The target is a bacterial TfoX C-terminal domain-containing protein, or one domain of it: MKISDMRGLGPKSSERLSAVGIDTAEKLEEIGAVAAYRLLSDAFPDWVSPNALWGMQAALMEIDWRQLPRELKDQLLDELES

The starting binder is an antibody Fv: VH: QVQLQQSGPRLVRPSQTLSLTCAISGDSVSNEEYAWNWIRQSPSRGLEWLGYTSLDNGWINDYAVSVKSRITVNPDTSRNQFTLQLNSVTPEDTALYYCARDTEDGALAYWGQGTLVTVSS VL: QSALTQPASVSGSPGQSITISCTGTSSDIGRHIEVSWYQQHPDKAPKVLLYYVNYRASGVSSRFSGSKSGNTASLTISGLQAEDQADYHCSSPAGNEYMVFGGGTKLTVL

The two are predicted to dock like this:
Amino acid sequence: MKISDMRGLGPKSSERLSAVGIDTAEKLEEIGAVAAYRLLSDAFPDWVSPNALWGMQAALMEIDWRQLPRELKDQLLDELES
Amino acid sequence: QVQLQQSGPRLVRPSQTLSLTCAISGDSVSNEEYAWNWIRQSPSRGLEWLGYTSLDNGWINDYAVSVKSRITVNPDTSRNQFTLQLNSVTPEDTALYYCARDTEDGALAYWGQGTLVTVSS
Amino acid sequence: QSALTQPASVSGSPGQSITISCTGTSSDIGRHIEVSWYQQHPDKAPKVLLYYVNYRASGVSSRFSGSKSGNTASLTISGLQAEDQADYHCSSPAGNEYMVFGGGTKLTVL
């Protein structure tokens, strides 16, 4: 399944994720949103905002990023800082 | 360029329902990328986010805890607008009301002109 | 009362730098990265300056910068100009709230 077919992710997300070796939904699920965000932040520091972390996690869960549970956002940030 | 134009009554009696409308040009209320928000401002409480509506495989809402039991935010796709209904108003609901659209990062970047609503007998 | 505490007023002279604080708790500022700052001139709607603590909105001068430490977020305005005289509001998620605002700070440029 292509990244651009995932809910809330579009052509820009697909292009940037592909550039870091994540070109399918299955690969994104395997690596997880936090690890993917680290790769994107390292590769595209001027263009990638923290909303990319929310967007990828929400896409994996098939929900809108504004509806991500607060406890999950806390866990993602704790993981990112570790 | 997206523009938001507000309308609605400026005087509402206590216990009645406050209803405001925000008309959208340059974008669609059905655009799944964005949330359509209401915010109010008063001298005593400053800015208060009230709630939003967004199209996400159906219409979803989120509302501020302080008004959650009384508020509804609805889209109107045929008129390309969205509305605020706040039930059972009291003088404490007197405020300058704004509608706003966010960005893909969640910042409130596009605001209506504001509507001062007075709740008084 | 607002959930986030800002000083009621701050002042500075043209060319100086000033900082406006926004203090919350571990359940809002201390926990969340979705901190935003809004500028509001008299009789105007707020205008977003910063989001995610230090990302500038389109068209916003690099004189505006943001930071966060513990439970406090800060807006710094360098090279103060007369047009910077306005009210400034911070925002953050908090507990079960999607978005709460600070009480606002009136900046006077003397």
């Amino acid at each position: 399944m292509k990244i651009s077919d995932m809910r809330g992710l579009g052509p820009k997300s697909s292009e940037r994720l592909s550039a870091v070796g994540i070109d399918t939904a299955e690969k994104l699920e395997e690596i997880g949103a936090v690890a993917a965000y680290r790769l994107l932040s390292d590769a595209f520091p001027d263009w990638v905002s923290p909303n990319a972390l929310w967007g990828m996690q929400a896409a994996l869960m098939e929900i809108d990023w504004r509806q991500l549970p607060r406890e999950l956002k806390d866990q993602l940030l704790d993981e990112l800082e570790s | 360029q997206v523009q938001l134009q507000q309308s609605g009554p400026r005087l509402v009696r206590p216990s009645q329902t406050l209803s405001l409308t925000c008309a959208i040009s340059g974008d669609s209320v059905s655009n799944e990328e964005y949330a359509w928000n209401w915010i109010r401002q008063s001298p005593s409480r400053g800015l208060e986010w009230l709630g939003y509506t967004s199209l996400d495989n159906g219409w979803i809402n989120d509302y501020a805890v302080s008004v959650k039991s009384r508020i509804t935010v609805n889209p109107d796709t045929s008129r390309n607008q969205f509305t605020l209904q706040l039930n059972s108003v009291t003088p404490e609901d007197t405020a300058l009301y704004y509608c706003a659209r966010d960005t893909e990062d969640g910042a409130l970047a596009y605001w209506g002109q504001g509507t001062l609503v007075t709740v008084s007998s | 009362q607002s959930a986030l505490t800002q000083p009621a007023s701050v002042s500075g002279s043209p060319g100086q730098s000033i900082t406006i604080s926004c203090t919350g708790t571990s359940s809002d500022i201390g926990r969340h990265i979705e901190v935003s700052w809004y500028q509001q001139h008299p009789d105007k709607a707020p205008k977003v300056l910063l989001y995610y603590v230090n990302y500038r909105a389109s068209g916003v001068s690099s004189r505006f910068s943001g930071s966060k430490s513990g439970n406090t977020a800060s807006l710094t305005i360098s090279g103060l100009q007369a047009e910077d005289q306005a009210d400034y509001h911070c925002s953050s998620p908090a507990g079960n709230e999607y978005m709460v605002f600070g009480g606002g700070t009136k900046l006077t440029v003397l």

Binder residues are marked HC (heavy chain) or LC (light chain), and unmarked residues belong to the target. Numbering runs sequentially along each chain. Every structure, gain and loss described here is a computational estimate, not a measurement.

The site is rich in charged side chains. In the starting model, target Arg66 forms a salt bridge with HC Asp102 and lies against HC Ala35, HC Tyr52 and LC Tyr98. Arg70 and Lys73 pair with LC Glu34, Arg7 with HC Asp56, and Asp74 with LC Arg31. A nonpolar patch of Pro50, Trp54 and Leu77 receives LC Ile33. Each variant is built on and compared with the reference, the best design so far, which is initially the starting Fv.

## Variant 1

Upon HC A35S + LC E34D + LC G95I, the complex is predicted to form far less readily. HC Ser35 adds a hydroxyl where alanine lies against Arg66. LC Asp34 shortens the acid that reaches Trp54, Arg70 and Lys73, and LC Ile95 adds bulk near Arg70. The variant has no reliable bound structure, and no single substitution can be blamed. The reference stands.

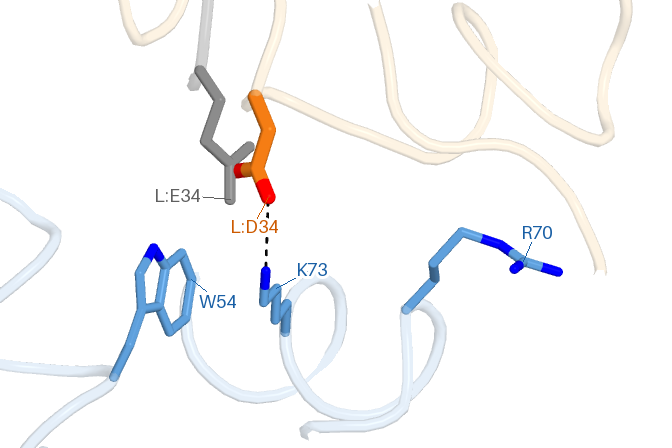
LC E34D is shown with the old side chain in gray, the new one in orange, and target Trp54, Arg70 and Lys73 in blue. In every panel, a dashed line is a polar contact in that particular model; the text counts only contacts that most of the models share.

## Variant 2

For HC D105Y, the computed call is far worse. In the reference, HC Asp105 of CDR-H3 hydrogen-bonds to Ser49. Tyrosine carries its hydroxyl at the far end of a large ring and may be unable to reproduce that bond, although its contacts cannot be established.

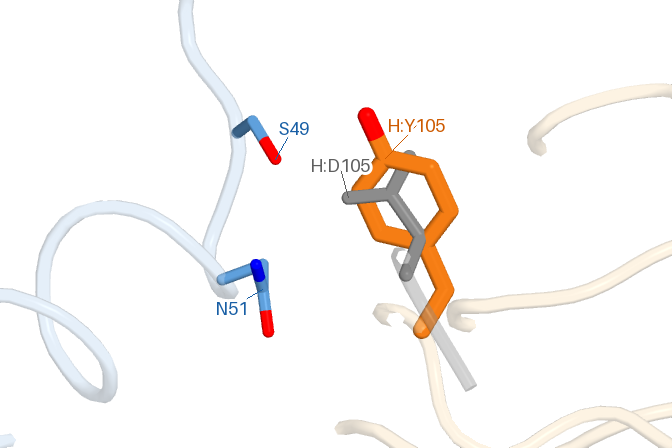
HC D105Y is shown with target Ser49 and Asn51.

## Variant 3

After HC D102Q + HC D105K + LC H32E, the binder is expected to hold the target far more loosely than the reference does. The substitutions neutralize the partner of Arg66, reverse the charge beside Ser49, and replace a histidine that both touches and hydrogen-bonds to Arg70. Any of these could contribute, and the model settles on no clear binding mode.

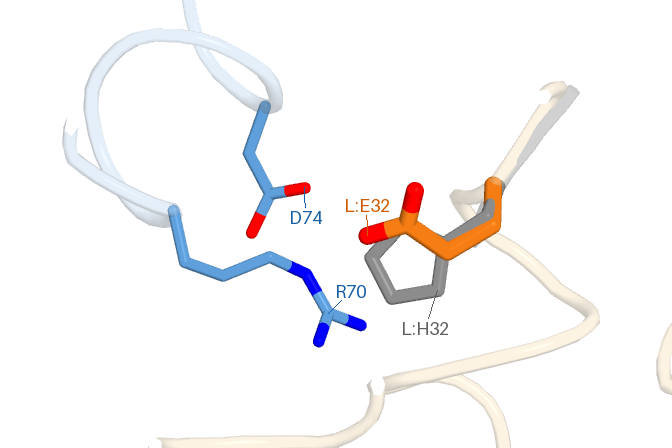
LC H32E is shown with target Arg70 and Asp74.

## Variant 4

HC D102R: a far worse binder, by prediction. The carboxylate that pairs with Arg66 becomes a long, positively charged side chain. The new geometry is uncertain, but trading a salt bridge for repulsion between two arginines is a likely explanation.

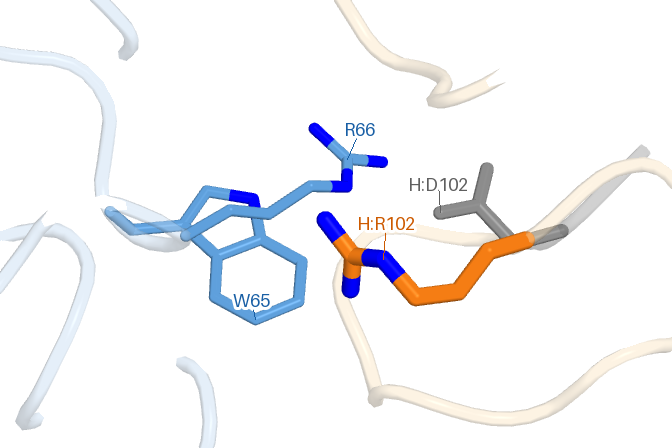
HC D102R is laid onto the reference pose beside target Trp65 and Arg66.

## Variant 5

If HC D56N + HC N57I + LC Y55N is engineered into this binder, the target is predicted to find it a far looser partner. HC Asn56 lacks the charge that pairs with Arg7, and HC Ile57 replaces a residue that only grazes that arginine. LC Asn55 gives up the ring that rests on Ser49 and Pro50. Their effects cannot be separated, and no dependable complex emerges.

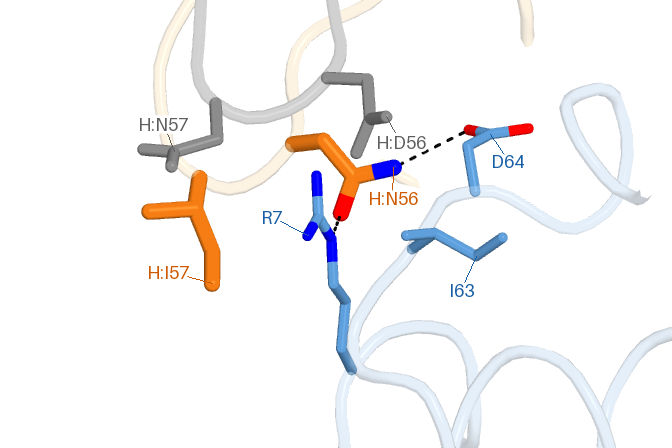
HC D56N + HC N57I is shown with target Arg7, Ile63 and Asp64.

## Variant 6

Upon LC G95D, the modelled complex forms far less readily. LC Gly95, in CDR-L3, makes only glancing contact with Arg70. An acid near an arginine looks chemically reasonable, and with no trustworthy placement of the variant, the contacts do not explain the loss.

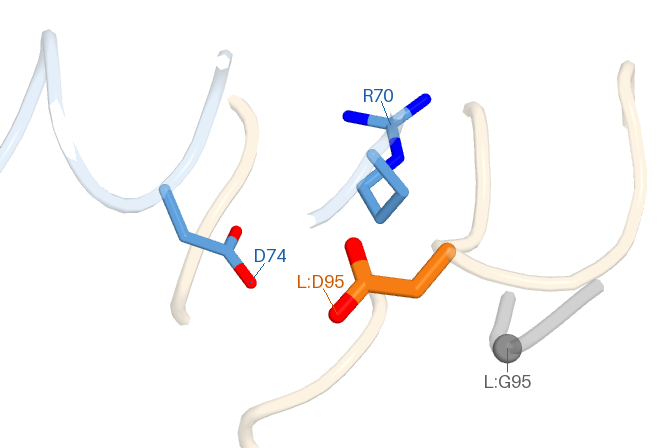
LC G95D is superimposed on the reference pose near target Arg70 and Asp74.

## Variant 7

For HC D105T, the prediction is far worse binding. Threonine can form hydrogen bonds, but it is neutral, branched at the β-carbon and shorter in reach than aspartate. The bound arrangement is unresolved. Together with the tyrosine variant, this suggests that a hydroxyl is a poor substitute for the carboxylate facing Ser49.

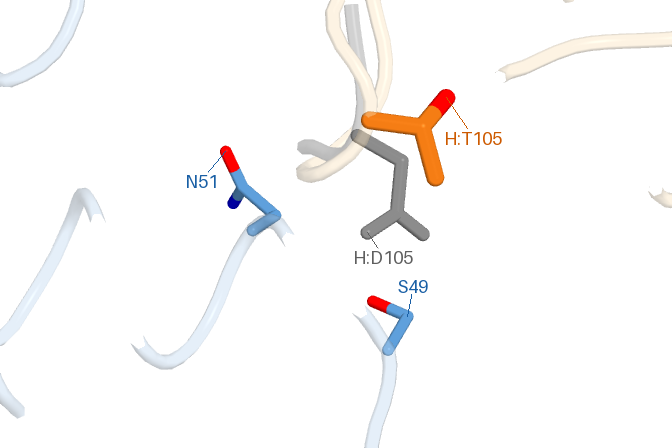
HC D105T is shown with target Ser49 and Asn51.

## Variant 8

After HC D105M + HC G106F + LC G95Q, the binder's computed hold is far looser than that of the reference. Methionine removes the carboxylate that bonds to Ser49, while sizeable side chains replace glycines that skim Trp65 and Arg70, respectively. Lost hydrogen bonding and crowding are both plausible, but there is no firm structure against which to check them.

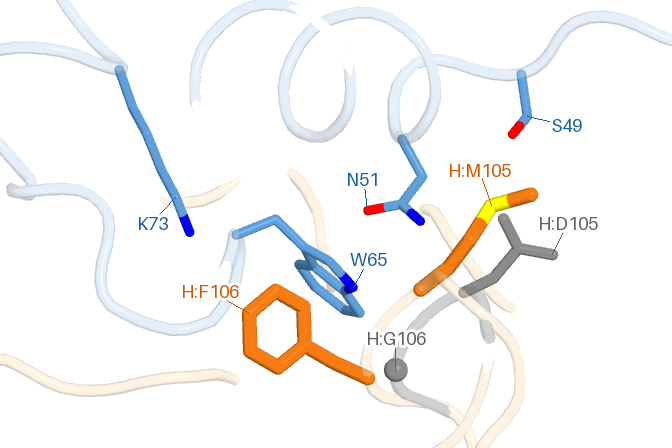
HC D105M + HC G106F is shown with target Ser49, Asn51, Trp65 and Lys73.

## Variant 9

HC D56E + LC G95W: a far worse predicted binder. Glutamate keeps the charge that pairs with Arg7 but extends it by a methylene group, close to the like-charged Asp64. Tryptophan puts the largest side chain in place of the smallest beside Arg70. The binder cannot be placed with confidence, and either substitution may be responsible.

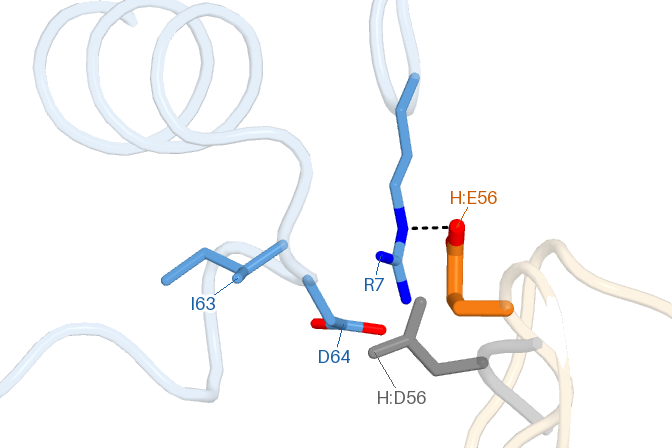
HC D56E is shown with target Arg7, Ile63 and Asp64.

## Variant 10

If LC E34Y is introduced, the target is expected to find the binder a far looser partner. LC Glu34, in CDR-L1, accepts a hydrogen bond from Trp54 and forms salt bridges with Arg70 and Lys73. Where the tyrosine would sit is unclear, but a neutral ring cannot form those ion pairs, which probably contributes to the loss.

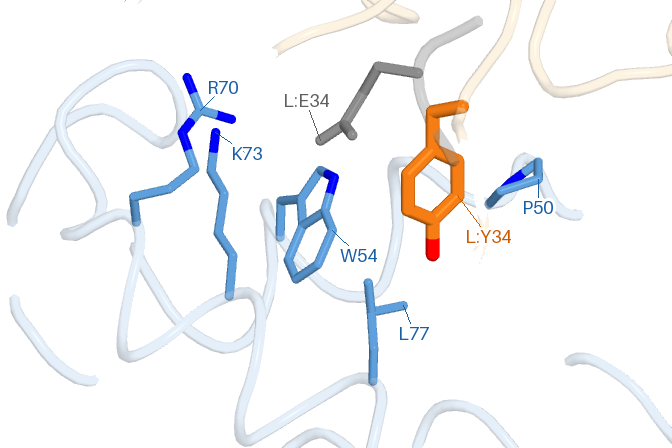
LC E34Y is shown with target Pro50, Trp54, Arg70, Lys73 and Leu77.

## Variant 11

Upon HC Y52N + HC E104I + LC E34D, the complex is computed to form far less readily, with no well-defined geometry. HC Tyr52 lies against Arg66 and hydrogen-bonds to Gln67, a span that asparagine may not cover. HC Glu104 binds Asn51 through its backbone, which isoleucine could in principle also do. The shortened LC Asp34 appears in a second unfavorable variant, again without being isolated.

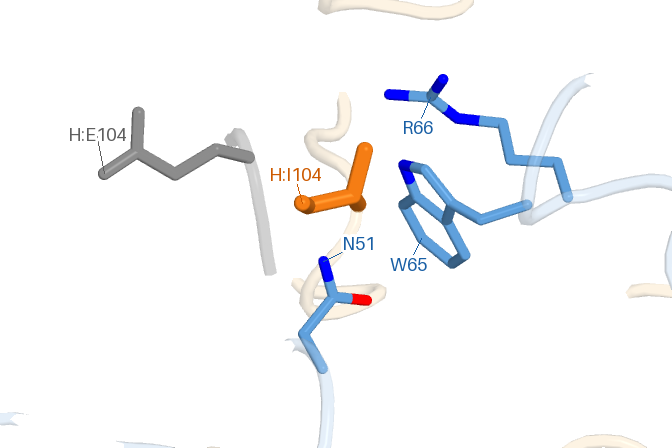
HC E104I is laid onto the reference pose beside target Asn51, Trp65 and Arg66.

## Variant 12

For LC H32W, the computed verdict is far worse. LC His32 both packs against Arg70 and hydrogen-bonds to it. Tryptophan is larger and lacks histidine's acceptor nitrogen, so it may fit the arginine poorly, although the model leaves its contacts undetermined.

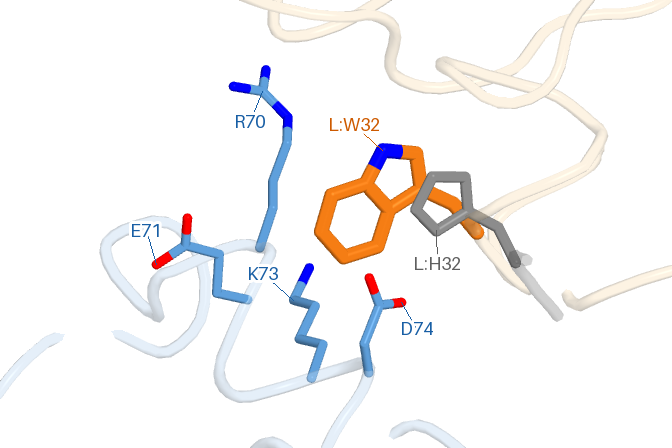
LC H32W is shown with target Arg70, Glu71, Lys73 and Asp74.

## Variant 13

After HC N57G + HC D102N + LC E34F, the binder is predicted to grip far more loosely than the reference. HC Asn57 has little contact with Arg7 to lose, but the other substitutions neutralize the partners of Arg66, Arg70 and Lys73. Lost charge complementarity is a reasonable inference, though no credible pose is available. The starting Fv is still the reference.

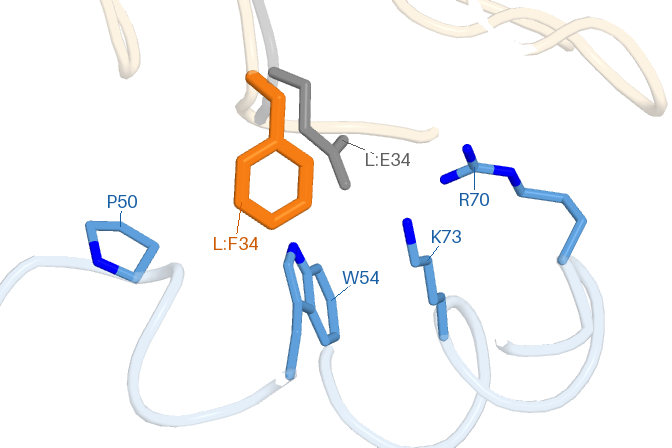
LC E34F is superimposed on the reference pose near target Pro50, Trp54, Arg70 and Lys73.

## Variant 14

HC S54N + LC P93D + LC Y98W: a better binder, as modelled. In CDR-L3, LC Pro93 merely rests against Arg70, whereas LC Asp93 forms a salt bridge with it. LC Trp98 keeps the tyrosine's contact with Arg66, and its broader ring also reaches Trp65. HC Asn54, like the serine before it, only brushes Asp64 and Arg66. Elsewhere, LC Arg31 gains a salt bridge with Asp78, and LC Tyr52 loses its hydrogen bond to Asn51.

The added charge pairing and aromatic surface plausibly explain the gain, but the credit belongs to the set. All three substitutions pass into the new reference.

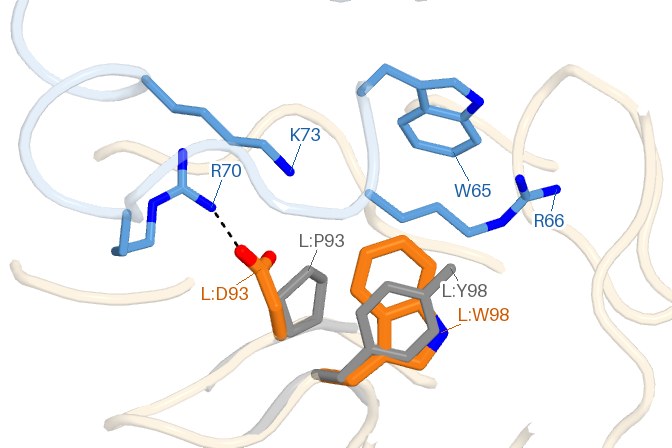
LC P93D + LC Y98W is shown with target Trp65, Arg66, Arg70 and Lys73.

## Variant 15

If HC A35G + HC N54T + LC Y55M is built in, the target is predicted to find the binder a far looser partner. Without its methyl group, HC Gly35 scarcely reaches Arg66. The flexible LC Met55 makes no lasting contact where tyrosine covers Ser49 and Pro50, and HC Thr54 remains marginal.

HC Glu33 also loses its backbone hydrogen bond to Arg66, while Gln67 loses its bond to HC Tyr52 and its packing with HC Ile60. New contacts with Arg7, Asp64 and Arg70 apparently do not compensate. Variant 14 remains the reference.

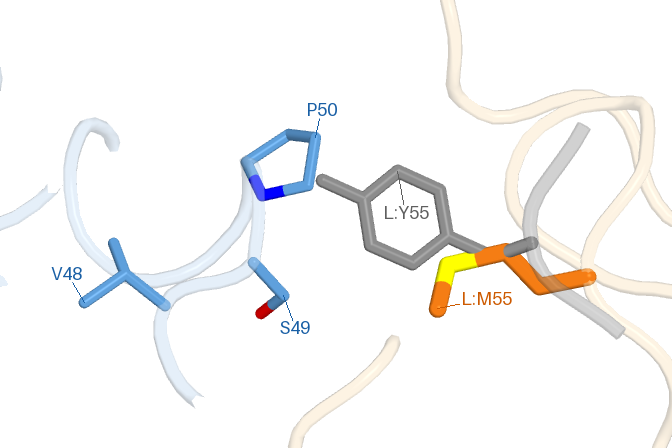
LC Y55M is shown with target Val48, Ser49 and Pro50.

## Variant 16

Upon LC G95D, the complex is now predicted to form more readily. LC Gly95 has no persistent contact in this reference, whereas LC Asp95 and its neighbor LC Ala94 both make backbone hydrogen bonds with Arg70. LC Tyr52 regains its bond to Asn51, and the close approach of like charges between HC Asp56 and Asp64 disappears, although LC Arg31 lets go of Asp78.

The bonds to Arg70 involve the backbone, so the benefit may come from loop positioning more than from charge. The same substitution is strongly unfavorable in variant 6, so its effect appears to depend on the substitutions inherited from variant 14. This variant becomes the reference.

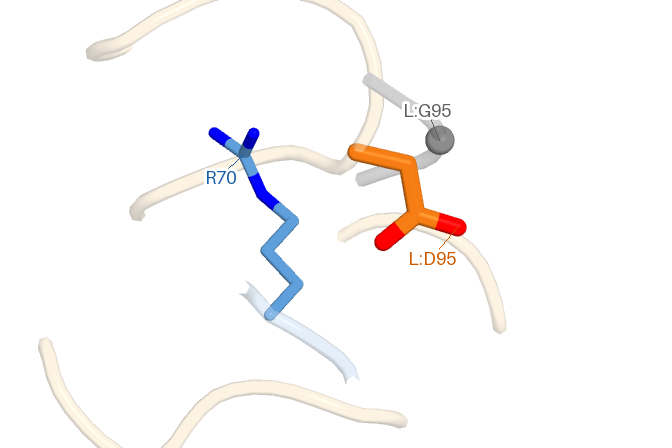
LC G95D is shown with target Arg70.

## Variant 17

For HC L55Y + HC D56V + LC D93G, the computed call is worse. HC Tyr55 loses the backbone hydrogen bond that leucine makes to Arg7. HC Val56 still touches Arg7 and Asp64, but forfeits the salt bridge to the first and the hydrogen bond to the backbone of the second. LC Asp93 only grazes Lys73 in this reference, and glycine makes no stable contact at all. LC Asp95 exchanges its backbone bond to Arg70 for a salt bridge. Weaker polar anchoring of CDR-H2 may explain the decline, and variant 16 remains the reference.

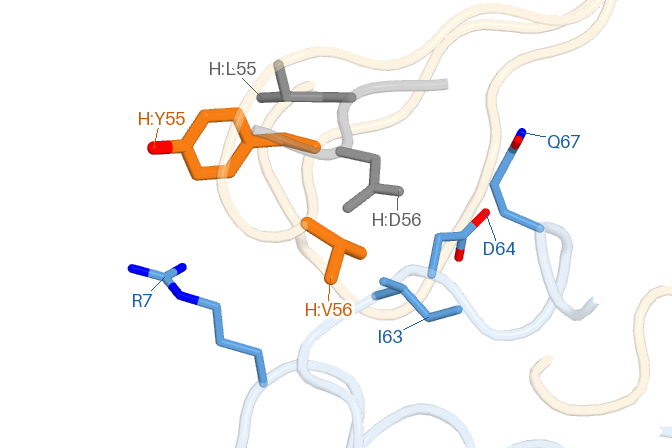
HC L55Y + HC D56V is shown with target Arg7, Ile63, Asp64 and Gln67.

## Variant 18

After HC D56F + HC A109G, the binder is expected to hold the target more tightly than the reference does. HC Phe56 also gives up the aspartate's polar bonds, but its ring spreads over Glu62 and Ile63 as well as Arg7 and Asp64. This broader packing may repay the loss in a way that the smaller valine cannot. HC Asn54 gains a hydrogen bond to Asp64, and HC Glu104 a salt bridge with Arg16.

HC position 109 has no sustained target contact before or after, although an indirect effect on CDR-H3 is possible. Both substitutions are carried forward.

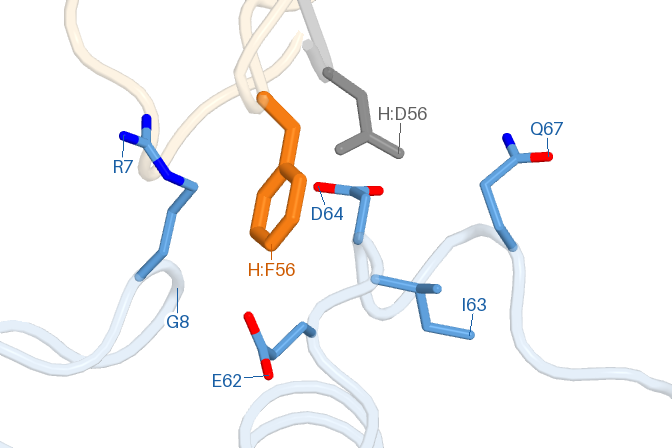
HC D56F is shown with target Arg7, Gly8, Glu62, Ile63, Asp64 and Gln67.

## What the target wants

Variant 18 is the best design overall and is predicted to bind far better than the starting Fv. It carries HC S54N + HC D56F + HC A109G + LC P93D + LC G95D + LC Y98W.

Its sequence is: VH: QVQLQQSGPRLVRPSQTLSLTCAISGDSVSNEEYAWNWIRQSPSRGLEWLGYTNLFNGWINDYAVSVKSRITVNPDTSRNQFTLQLNSVTPEDTALYYCARDTEDGALGYWGQGTLVTVSS VL: QSALTQPASVSGSPGQSITISCTGTSSDIGRHIEVSWYQQHPDKAPKVLLYYVNYRASGVSSRFSGSKSGNTASLTISGLQAEDQADYHCSSDADNEWMVFGGGTKLTVL

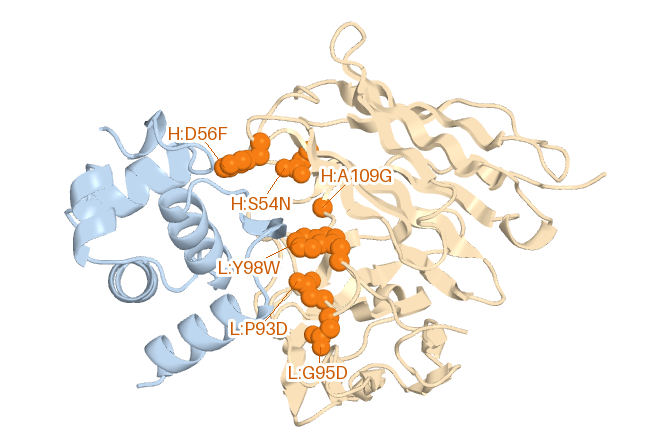
The final complex is shown with the target in pale blue, the binder in pale orange, and the side chains that differ from the start as orange spheres.

The predictions favor acids facing the target's basic residues. In the final model, HC Asp102 pairs with Arg66, LC Glu34 and LC Asp93 with Lys73, HC Glu104 with Lys12 and Arg16, and HC Glu32 with Arg7. Single substitutions give the clearest support for keeping HC Asp102, LC Glu34, HC Asp105 at Ser49 and LC His32 at Arg70.

Around these polar contacts, the favored design packs closely. HC Ala35, HC Tyr52 and LC Trp98 surround Arg66, and LC Ile33 covers Pro50, Trp54 and Leu77. LC Tyr52 and LC Tyr55 lie over Ser49 and Pro50, while HC Phe56 spans Arg7 and Glu62 to Asp64. Support for these choices comes only from modelled contacts and combined substitutions.

The predictions argue against a positive charge at HC 102, tyrosine or threonine at HC 105, an aromatic ring at LC 34 and tryptophan at LC 32. They also caution against judging a residue apart from its neighbors, since aspartate at LC 95 is disfavored in the starting Fv but favored alongside HC Asn54, LC Asp93 and LC Trp98.